A loop phenylalanine stood out on one face of the target, a CBS domain-containing protein from Pseudomonadota. It offered a broad aromatic ring on a surface rich in small residues such as serine, threonine and alanine, which tend to leave the backbone open to hydrogen bonding.

The target sequence, possibly one domain of the protein: MTERTVLQSIGQRHVLTVKPDASSYHAACAMTKAHCGSILIVDDAGAMLGILTERDLMTKIVAQRRDPEATPVSAIMTHNPHFIAPQTTVSDAVLIMKRHNFRHLPVVSSTSQLLGVFSIRDAMPRELAEAETMADEIDQEFTNVLS

The starting binder, an antibody Fv: VH: QVQLPESGPRLVKPSETLSLTCSVSGESISKGIKSYTWIRQHPGKGLEWIGNINSNGITYYSPSLKTRLTISIDTSKNQFYLRLNSATAADTAVYYCARIGPVLLTAGGGIYAMDVWGQGTTVTVSS VL: DIVMTQSPLSLPVTPGEPASISCRSSQSLLDSYGLYRLDWYLQKPGQSPQLLIYLVSNRASGVPDRFSGSGSGTYFTLKISRVEAEDVGVYYCMQEVQDPLTFGQGTKVEIK

The two are predicted to dock like this:
């Protein structure tokens, strides 16, 4: 039984990044140009500080009627996001996403290299179905223990 | 300015657990993505990677040690730890901790390397 | 596992002369960003290893310009243009393209 890893699923895409003082407008433009649903925020040393998604721009800028030029990404980003190892299987990553309501997970190597962002959109229908089966099995085991 | 002193017992009896602490000073292990590593060097031999831990608690283990190995982190103490169960004489080595830290920022993210090492601590596994 | 093979394993040198150390990997060290993930470390006698070169050819902070690195694919070279007495020690290449991280066997550079 051969399962894709998250690294295999994201291929050779470049990691899209901005600095924390970048405007939300600049981040939105960068995401649009790159056709990416998320962007990572890194400090001057390249350490990941957060992740910003299309959903964040919609909910925290547009819906709040904030000026995207005047609002730095650091003000609306998710801080210290959860991340996964590149050898994590796609189905395991989807399970993590389901359990924590994440739609984007940074992929980080053992040497702190940002390798990419795994999105729910990178999963194939079979991998989504496998993750649902795994989630159902865990819920049934938890229910049995509590009963 | 970042320093990584290793500490722990210098002598471990066979079958017992080898336990070491790396104390990090000069930076917070909880900020950003950072990796810390354990490396060992057997007497008269080269370097062997043991494993890494990210600031988020995700671990990466050498396959040869994985079944006996636990690496953990305590962000409140700014420390990370090595536990190697069922020690044998083959585990006698100098143990180093190191930071995988940023050496260059690029448009695709940071470039990281083992840029800061501890002084090393010798552990002997002997009856 | 990626096997890293260094040559020579022992390199006696005369101060002022050049030195060259090779490192060969069992597979390509090219990452998804188009960079070769090969680093060099120096362990001076009685000391911890120290970073010398990262990503094939980039000198770490404080490393003299007599050290240079080159290579691609599976073959990499560290050169010291004029060896000095403080350059003695064991030189290690290491790949960081995939886990487990693996080192070469080391090249002991000593004054003859």
């Amino acid at each position: 039984m051969t399962e894709r890893t998250v690294l295999q699923s994201i291929g050779q895409r470049h990691v899209l990044t901005v600095k924390p003082d970048a405007s939300s407008y600049h981040a939105a433009c960068a995401m649009t140009k790159a056709h990416c649903g998320s962007i990572l925020i890194v400090d001057d040393a390249g350490a990941m500080l957060g992740i910003l998604t299309e959903r964040d721009l919609m909910t925290k800028i547009v819906a709040q009627r904030r000026d995207p030029e005047a609002t730095p990404v650091s003000a609306i980003m998710t801080h210290n996001p959860h991340f996964i190892a590149p050898q994590t299987t796609v189905s395991d990553a989807v399970l993590i996403m389901k359990r924590h309501n994440f739609r984007h997970l940074p992929v980080v190597s053992s040497t702190s290299q940002l390798l990419g962002v795994f999105s729910i959109r990178d999963a194939m229908p079979r991998e989504l179905a496998e993750a649902e089966t795994m989630a159902d099995e865990i819920d049934q085991e938890f229910t049995n223990v509590l009963s | 300015q970042v320093q990584l002193p290793e500490s722990g017992p210098r002598l471990v009896k066979p079958s017992e657990t080898l336990s070491l602490t790396c104390s990090v000073s000069g930076e917070s292990i909880s900020k950003g993505i950072k990796s810390y590593t354990w490396i060992r060097q057997h007497p008269g031999k080269g370097l062997e990677w043991i494993g890494n831990i990210n600031s988020n608690g995700i671990t990466y283990y050498s396959p040869s040690l994985k079944t006996r190995l636990t690496i953990s982190i305590d962000t409140s103490k700014n420390q990370f730890y090595l536990r190697l169960n069922s020690a044998t004489a083959a585990d006698t080595a100098v143990y180093y901790c190191a930071r995988i830290g940023p050496v260059l920022l690029t448009a695709g993210g940071g470039i990281y390397a083992m840029d800061v090492w501890g002084q090393g601590t010798t552990v002997t596994v002997s009856s | 596992d990626i096997v890293m093979t260094q040559s020579p394993l022992s390199l006696p040198v005369t101060p002022g002369e050049p030195a060259s150390i090779s490192c060969r990997s069992s597979q390509s060290l090219l990452d998804s960003y188009g960079l070769y993930r090969l680093d060099w470390y120096l362990q001076k006698p009685g000391q911890s290893p120290q970073l010398l070169i990262y990503l094939v050819s980039n000198r770490a902070s404080g490393v003299p310009d007599r050290f240079s690195g080159s290579g691609s694919g599976t073959y990499f070279t560290l050169k010291i243009s004029r060896v000095e007495a403080e350059d003695v020690g064991v030189y290690y290449c290491m790949q960081e393209v995939q886990d487990p991280l693996t080192f070469g066997q080391g090249t002991k550079v000593e004054i003859k």

All structures and binding outcomes described here were computational predictions, not measurements. Binder residues carry H: for the heavy chain or L: for the light chain, target residues carry no prefix, and numbering runs sequentially along each chain. Each variant was made from and compared with the reference, the best design up to that point. The first reference was the starting Fv, which could not be placed reliably on the target.

The first variant, L:Y33F in CDR-L1, was disfavored by the calculation. The mutation removed a hydroxyl and kept the aromatic ring. Neither design had a dependable binding mode, so no contact could account for the result, and tyrosine stayed.

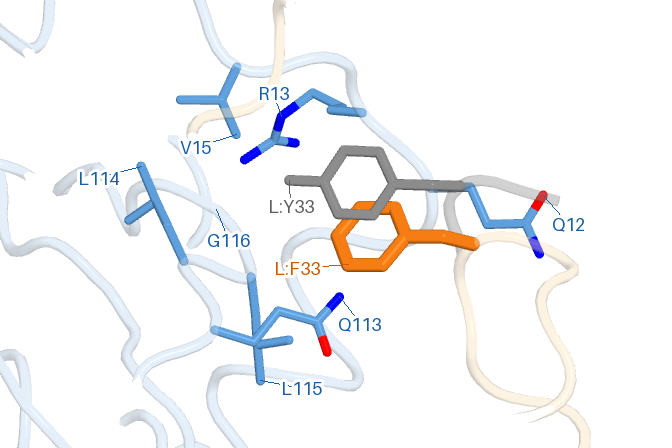
L:Y33F, with the old side chain in gray, the new one in orange and target residues, including R13, V15, Q113 and L114, in blue. Each close-up shows one of several predicted models, with close polar atoms joined by dashes; the text goes by what most predictions agree on, which may be fewer bonds.

H:I33V, in CDR-H1, made no appreciable difference. Valine is one carbon smaller than isoleucine, and the placement of the Fv was uncertain with either. The mutation was set aside.

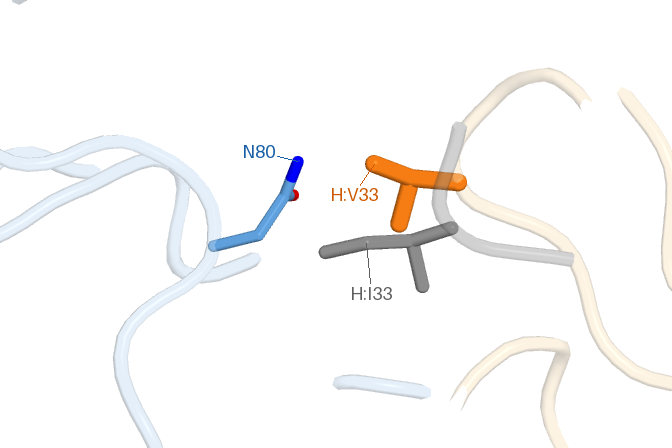
H:I33V in superposed models, with target residue N80.

The calculation was indifferent to H:A107L, in CDR-H3. A larger hydrophobic side chain did not settle the Fv on the target, and the starting design remained the reference.

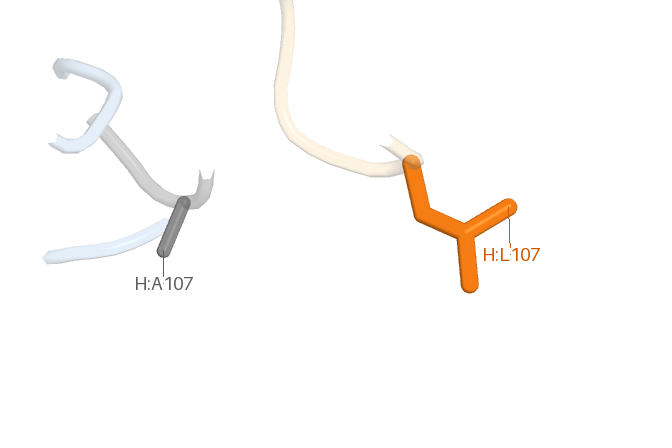
H:A107L in superposed models, with no target residue near enough to be drawn.

H:N56Q in CDR-H2 and H:L105P in CDR-H3, made together, were favored. A definite binding mode now emerged, in which H:Q56 lay against the ring of F83 and hydrogen-bonded to the backbone of P81. H:P105 made no lasting contact with the target. The extra methylene of glutamine may have supplied useful reach, while proline may have restricted the shapes open to the long CDR-H3, but their contributions could not be separated. Both entered the reference.

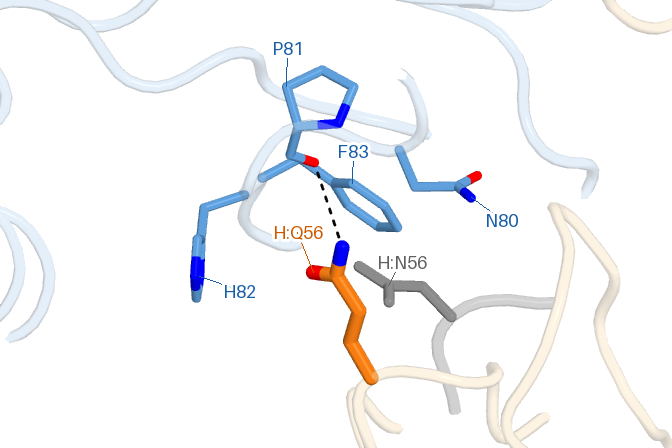
H:N56Q beside target residues N80, P81, H82 and F83.

H:N52Y, in CDR-H2, was strongly disfavored. The asparagine had rested against S110 and hydrogen-bonded to its backbone, whereas with tyrosine the Fv again lacked a reliable placement. A short amide can approach a main chain closely, and the bulky ring probably could not fit the same space or reproduce the bond. Asparagine was retained.

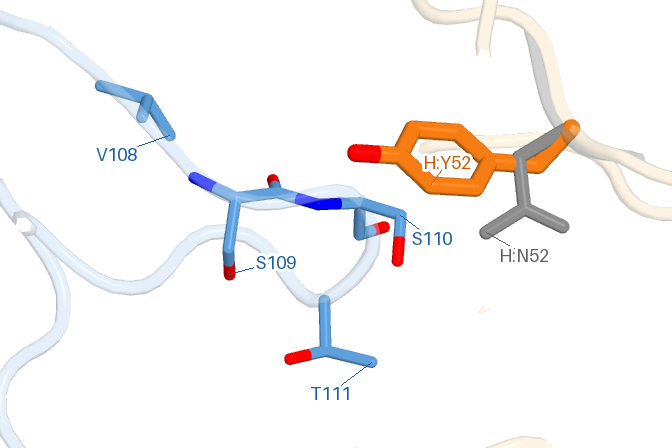
H:N52Y in superposed models, with target residues V108 to T111.

The pair H:G108N and H:Y112N, both in CDR-H3, was favored by the calculation. H:Y112 had leaned on S112, while H:N112 formed hydrogen bonds to the backbone of T111 and S112. H:N108 only grazed V15, T17 and L114, where glycine had made no persistent contact. The Fv also shifted, bringing H:P105 against A45 and taking H:Y60 away from P86. The new backbone bonds offered a plausible explanation, although neither mutation was tested alone. This variant became the reference.

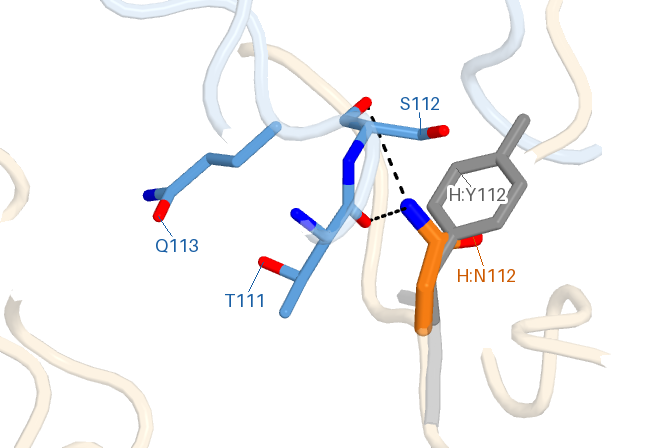
H:Y112N in superposed models, with target residues T111, S112 and Q113.

Next came H:N54H in CDR-H2, which the calculation favored. Both asparagine and histidine packed against F83, and the only other change was the loss of a hydrogen bond between H:Q56 and the F83 backbone. The contacts alone therefore did not explain the gain, though a flat imidazole may suit a phenyl ring better than a small amide does. Histidine was carried forward.

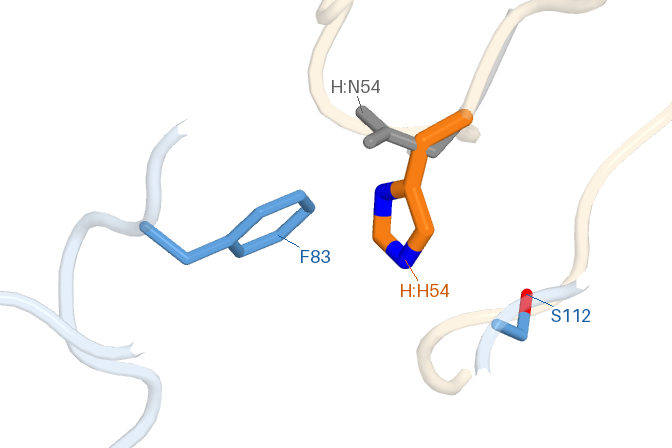
H:N54H with target residues F83 and S112.

H:I33V, tried again in this background, came out about level with the reference. Isoleucine had packed against A47 and M48, while the shorter valine merely brushed M48 and S112. That packing apparently contributed little, since it could be loosened at no clear cost. The reference kept isoleucine.

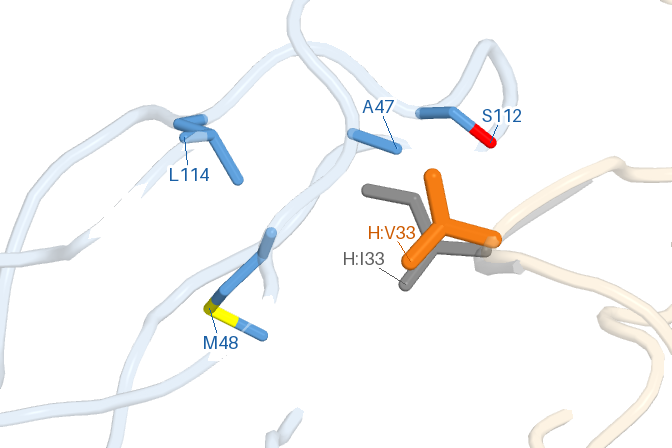
H:I33V among target residues A47, M48, S112 and L114.

H:P105A, in CDR-H3, was favored. Alanine sat against A45 as proline had, but farther along the loop H:G110 gained a backbone-to-backbone hydrogen bond with G46. Removing the proline ring may have let the loop relax toward the target. Alanine was adopted, illustrating that a residue acquired as part of a favored pair need not be the best choice for its position.

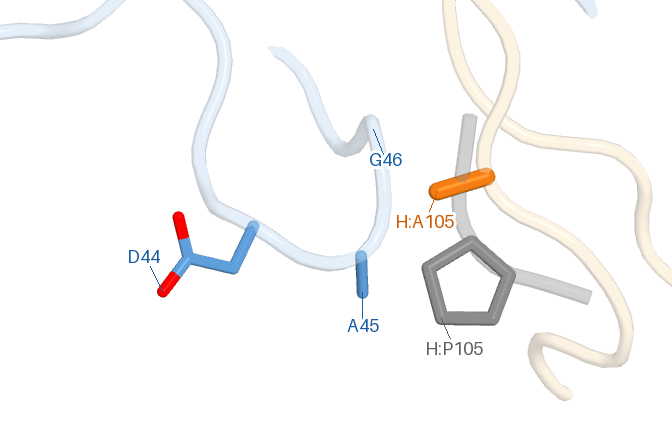
H:P105A next to target residues D44, A45 and G46.

Combining H:N108G with L:Y33K left the prediction essentially unchanged. Glycine, like asparagine, made only glancing contact around V15, T17 and L114. L:Y33 had packed against the target's H14 and hydrogen-bonded to the backbone of V15 and L114, whereas lysine scarcely reached Q113 and L114. Meanwhile H:Q56 gained hydrogen bonds to the backbone of N80 and P81, which may have offset the light-chain losses. Neither mutation was kept.

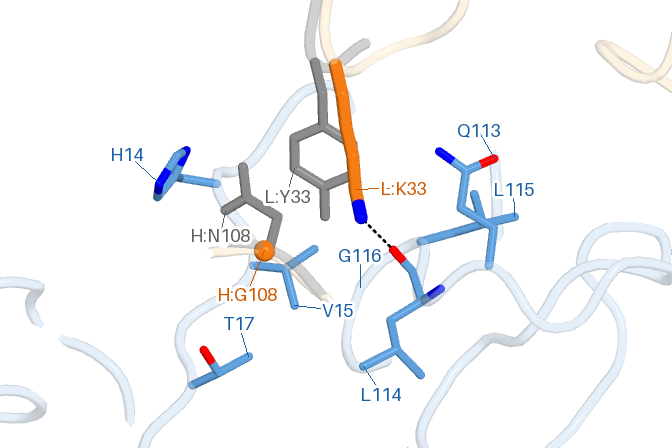
L:Y33K and H:N108G, with target residues including H14, V15, T17, Q113 and L114.

The variant carrying H:Y60M in CDR-H2 and the reversion H:N112Y was disfavored. H:Y60 had lain across A85, S109 and S110 and hydrogen-bonded to the backbone of V108 and S109. Methionine, with neither ring nor hydroxyl, kept only the packing against S110. H:Y112 gave up the asparagine's bond to the T111 backbone, instead resting on S112 and bonding to the backbone of G46 and M48.

Elsewhere, the backbones of H:S30 and H:G32 gained bonds to N80 and H:I33 met V108, while H:N52 lost its packing against S110 and H:A105 parted from A45. The new contacts seemingly did not repay the weaker hold on the stretch from V108 to T111 in the model, though the cost could not be assigned to either mutation. The reference stood.

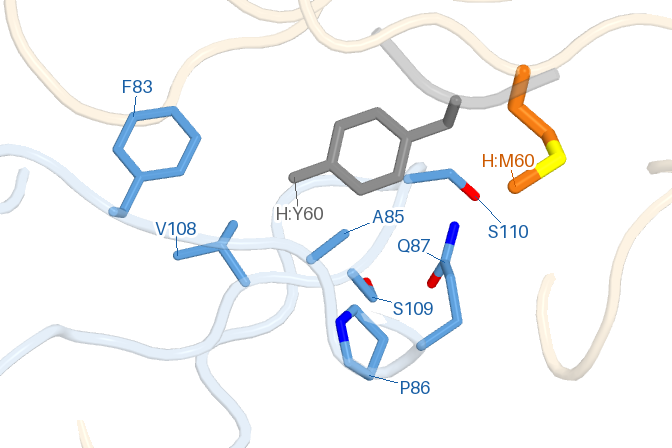
H:Y60M with target residues including A85, P86, V108, S109 and S110.

H:A105F was disfavored by the calculation. Phenylalanine still packed against A45, but in the light chain L:Y33 lost its contact with H14 and its bond to the V15 backbone, and came to lie against Q113. The large ring found no new partner and may have disturbed the seating of the neighboring loops. Alanine stayed.

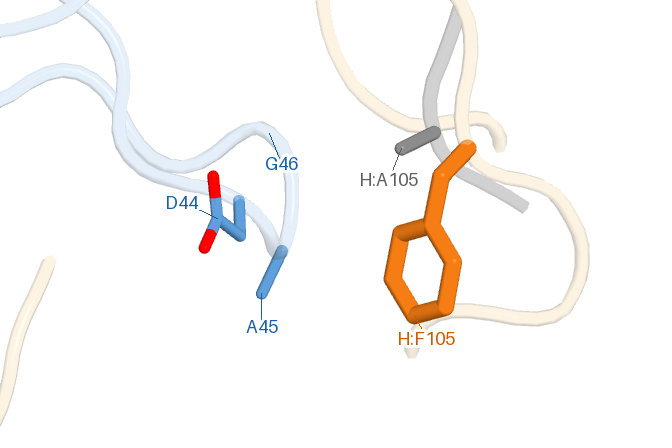
H:A105F next to target residues D44, A45 and G46.

Together, H:N112L and the CDR-L1 mutation L:D31E were strongly disfavored. Leucine resembles asparagine in size but has no polar side-chain atoms, and it lost the bond to the T111 backbone, only skimming T111 and S112. L:D31 had hydrogen-bonded to Q113, while the longer glutamate found no stable partner. CDR-H3 also lost the packing of H:A105 against A45 and the backbone bonds from H:A107 to T17 and from H:G110 to G46. New contacts of H:Q56 with N80, L:Y33 with L114 and L:R37 with Q113 evidently did not compensate. Either mutation or both could have been responsible, and both were discarded.

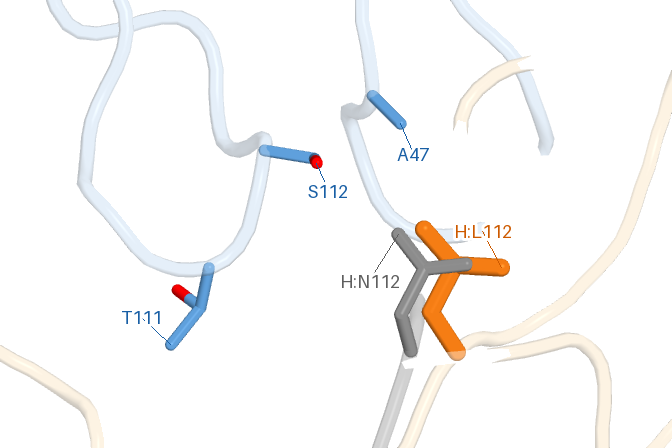
H:N112L in superposed models, with target residues A47, T111 and S112.

L:S32G, in CDR-L1, was neither favored nor disfavored. Serine had made marginal contact with the target's H14, and glycine hydrogen-bonded to it through its own backbone. H:Q56 also gained a bond to the P81 backbone, and L:Y33 packed against Q113. The contacts did not explain why these additions brought no benefit, and serine remained.

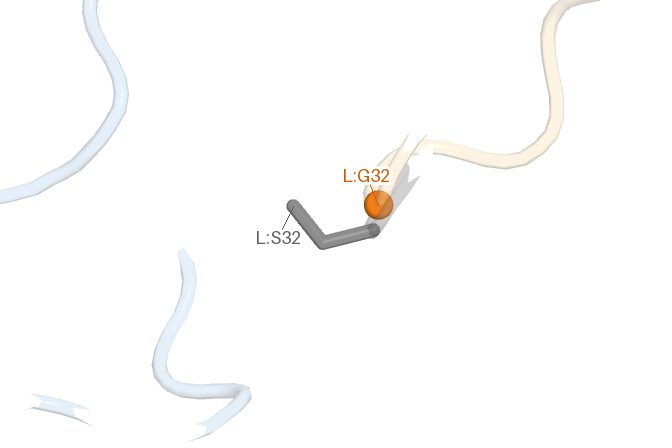
L:S32G, with no target residue near enough to be drawn.

For H:S35M in CDR-H1 with L:D99S in CDR-L3, the calculation was strongly unfavorable. H:S35 had lightly touched S110 and S112, and L:D99 had hydrogen-bonded to S110, but the variant could no longer be placed with confidence. Methionine may have crowded the target loop, serine may have been too short to replace the aspartate, or both. Neither was carried forward.

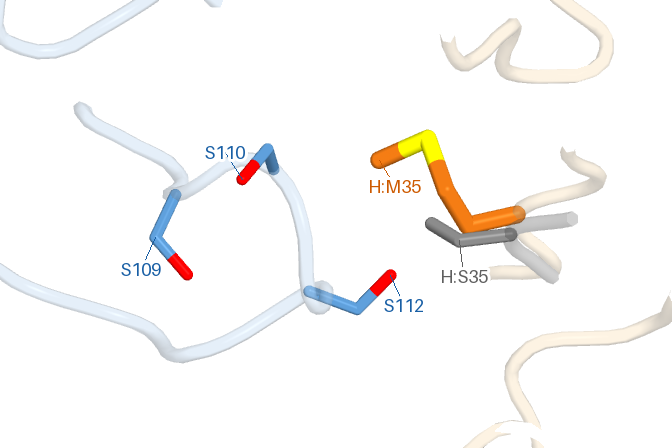
H:S35M with target residues S109, S110 and S112.

The best design overall was thus the reference established by H:P105A. It differed from the start by H:N54H, H:N56Q, H:L105A, H:G108N and H:Y112N, with the light chain unchanged. The calculation strongly favored it over the starting Fv and predicted its interface with confidence.

Its sequence: VH: QVQLPESGPRLVKPSETLSLTCSVSGESISKGIKSYTWIRQHPGKGLEWIGNIHSQGITYYSPSLKTRLTISIDTSKNQFYLRLNSATAADTAVYYCARIGPVLATANGGINAMDVWGQGTTVTVSS VL: DIVMTQSPLSLPVTPGEPASISCRSSQSLLDSYGLYRLDWYLQKPGQSPQLLIYLVSNRASGVPDRFSGSGSGTYFTLKISRVEAEDVGVYYCMQEVQDPLTFGQGTKVEIK

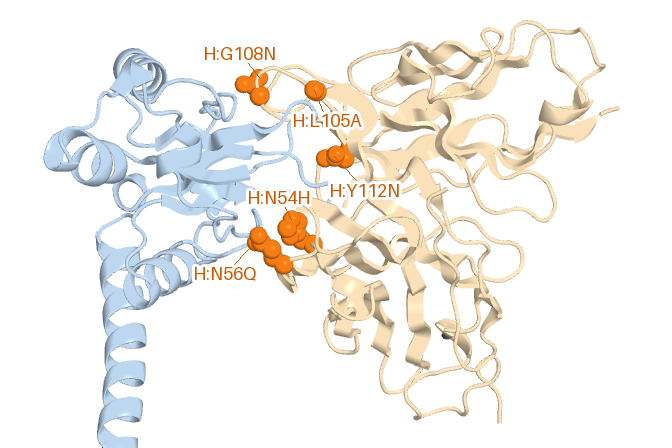
The whole final complex, with the target in pale blue, the binder in pale orange and the side chains that differ from the start as orange spheres.

Against this target, the predictions favored a binder that surrounded the segment from V108 to Q113 with well-placed polar groups. The short amides of H:N52 and H:N112 and the tyrosine H:Y60 bonded to its backbone, L:D99 to S110, and L:D31 and L:R37 to Q113, while H:I100 and L:L101 packed against T111. A second patch centered on F83, covered by H:H54, H:Q56 and H:I58, with histidine preferred to asparagine at H:54. In CDR-H3, alanine at H:105 was preferred to proline or phenylalanine against A45, and the backbone of H:A107 and H:G110 bonded to T17 and G46. L:Y33 extended the interface to H14, V15 and L114, although the evidence that it had to be tyrosine was mixed.

Smaller side chains were tolerated at H:33 and L:32, but the predictions argued against bulky aromatics at H:52 and H:105. Less certainly, because the mutations came in pairs, they also argued against enlarging H:S35 or replacing the hydrogen-bonding side chains of H:Y60, H:N112, L:D31 and L:D99.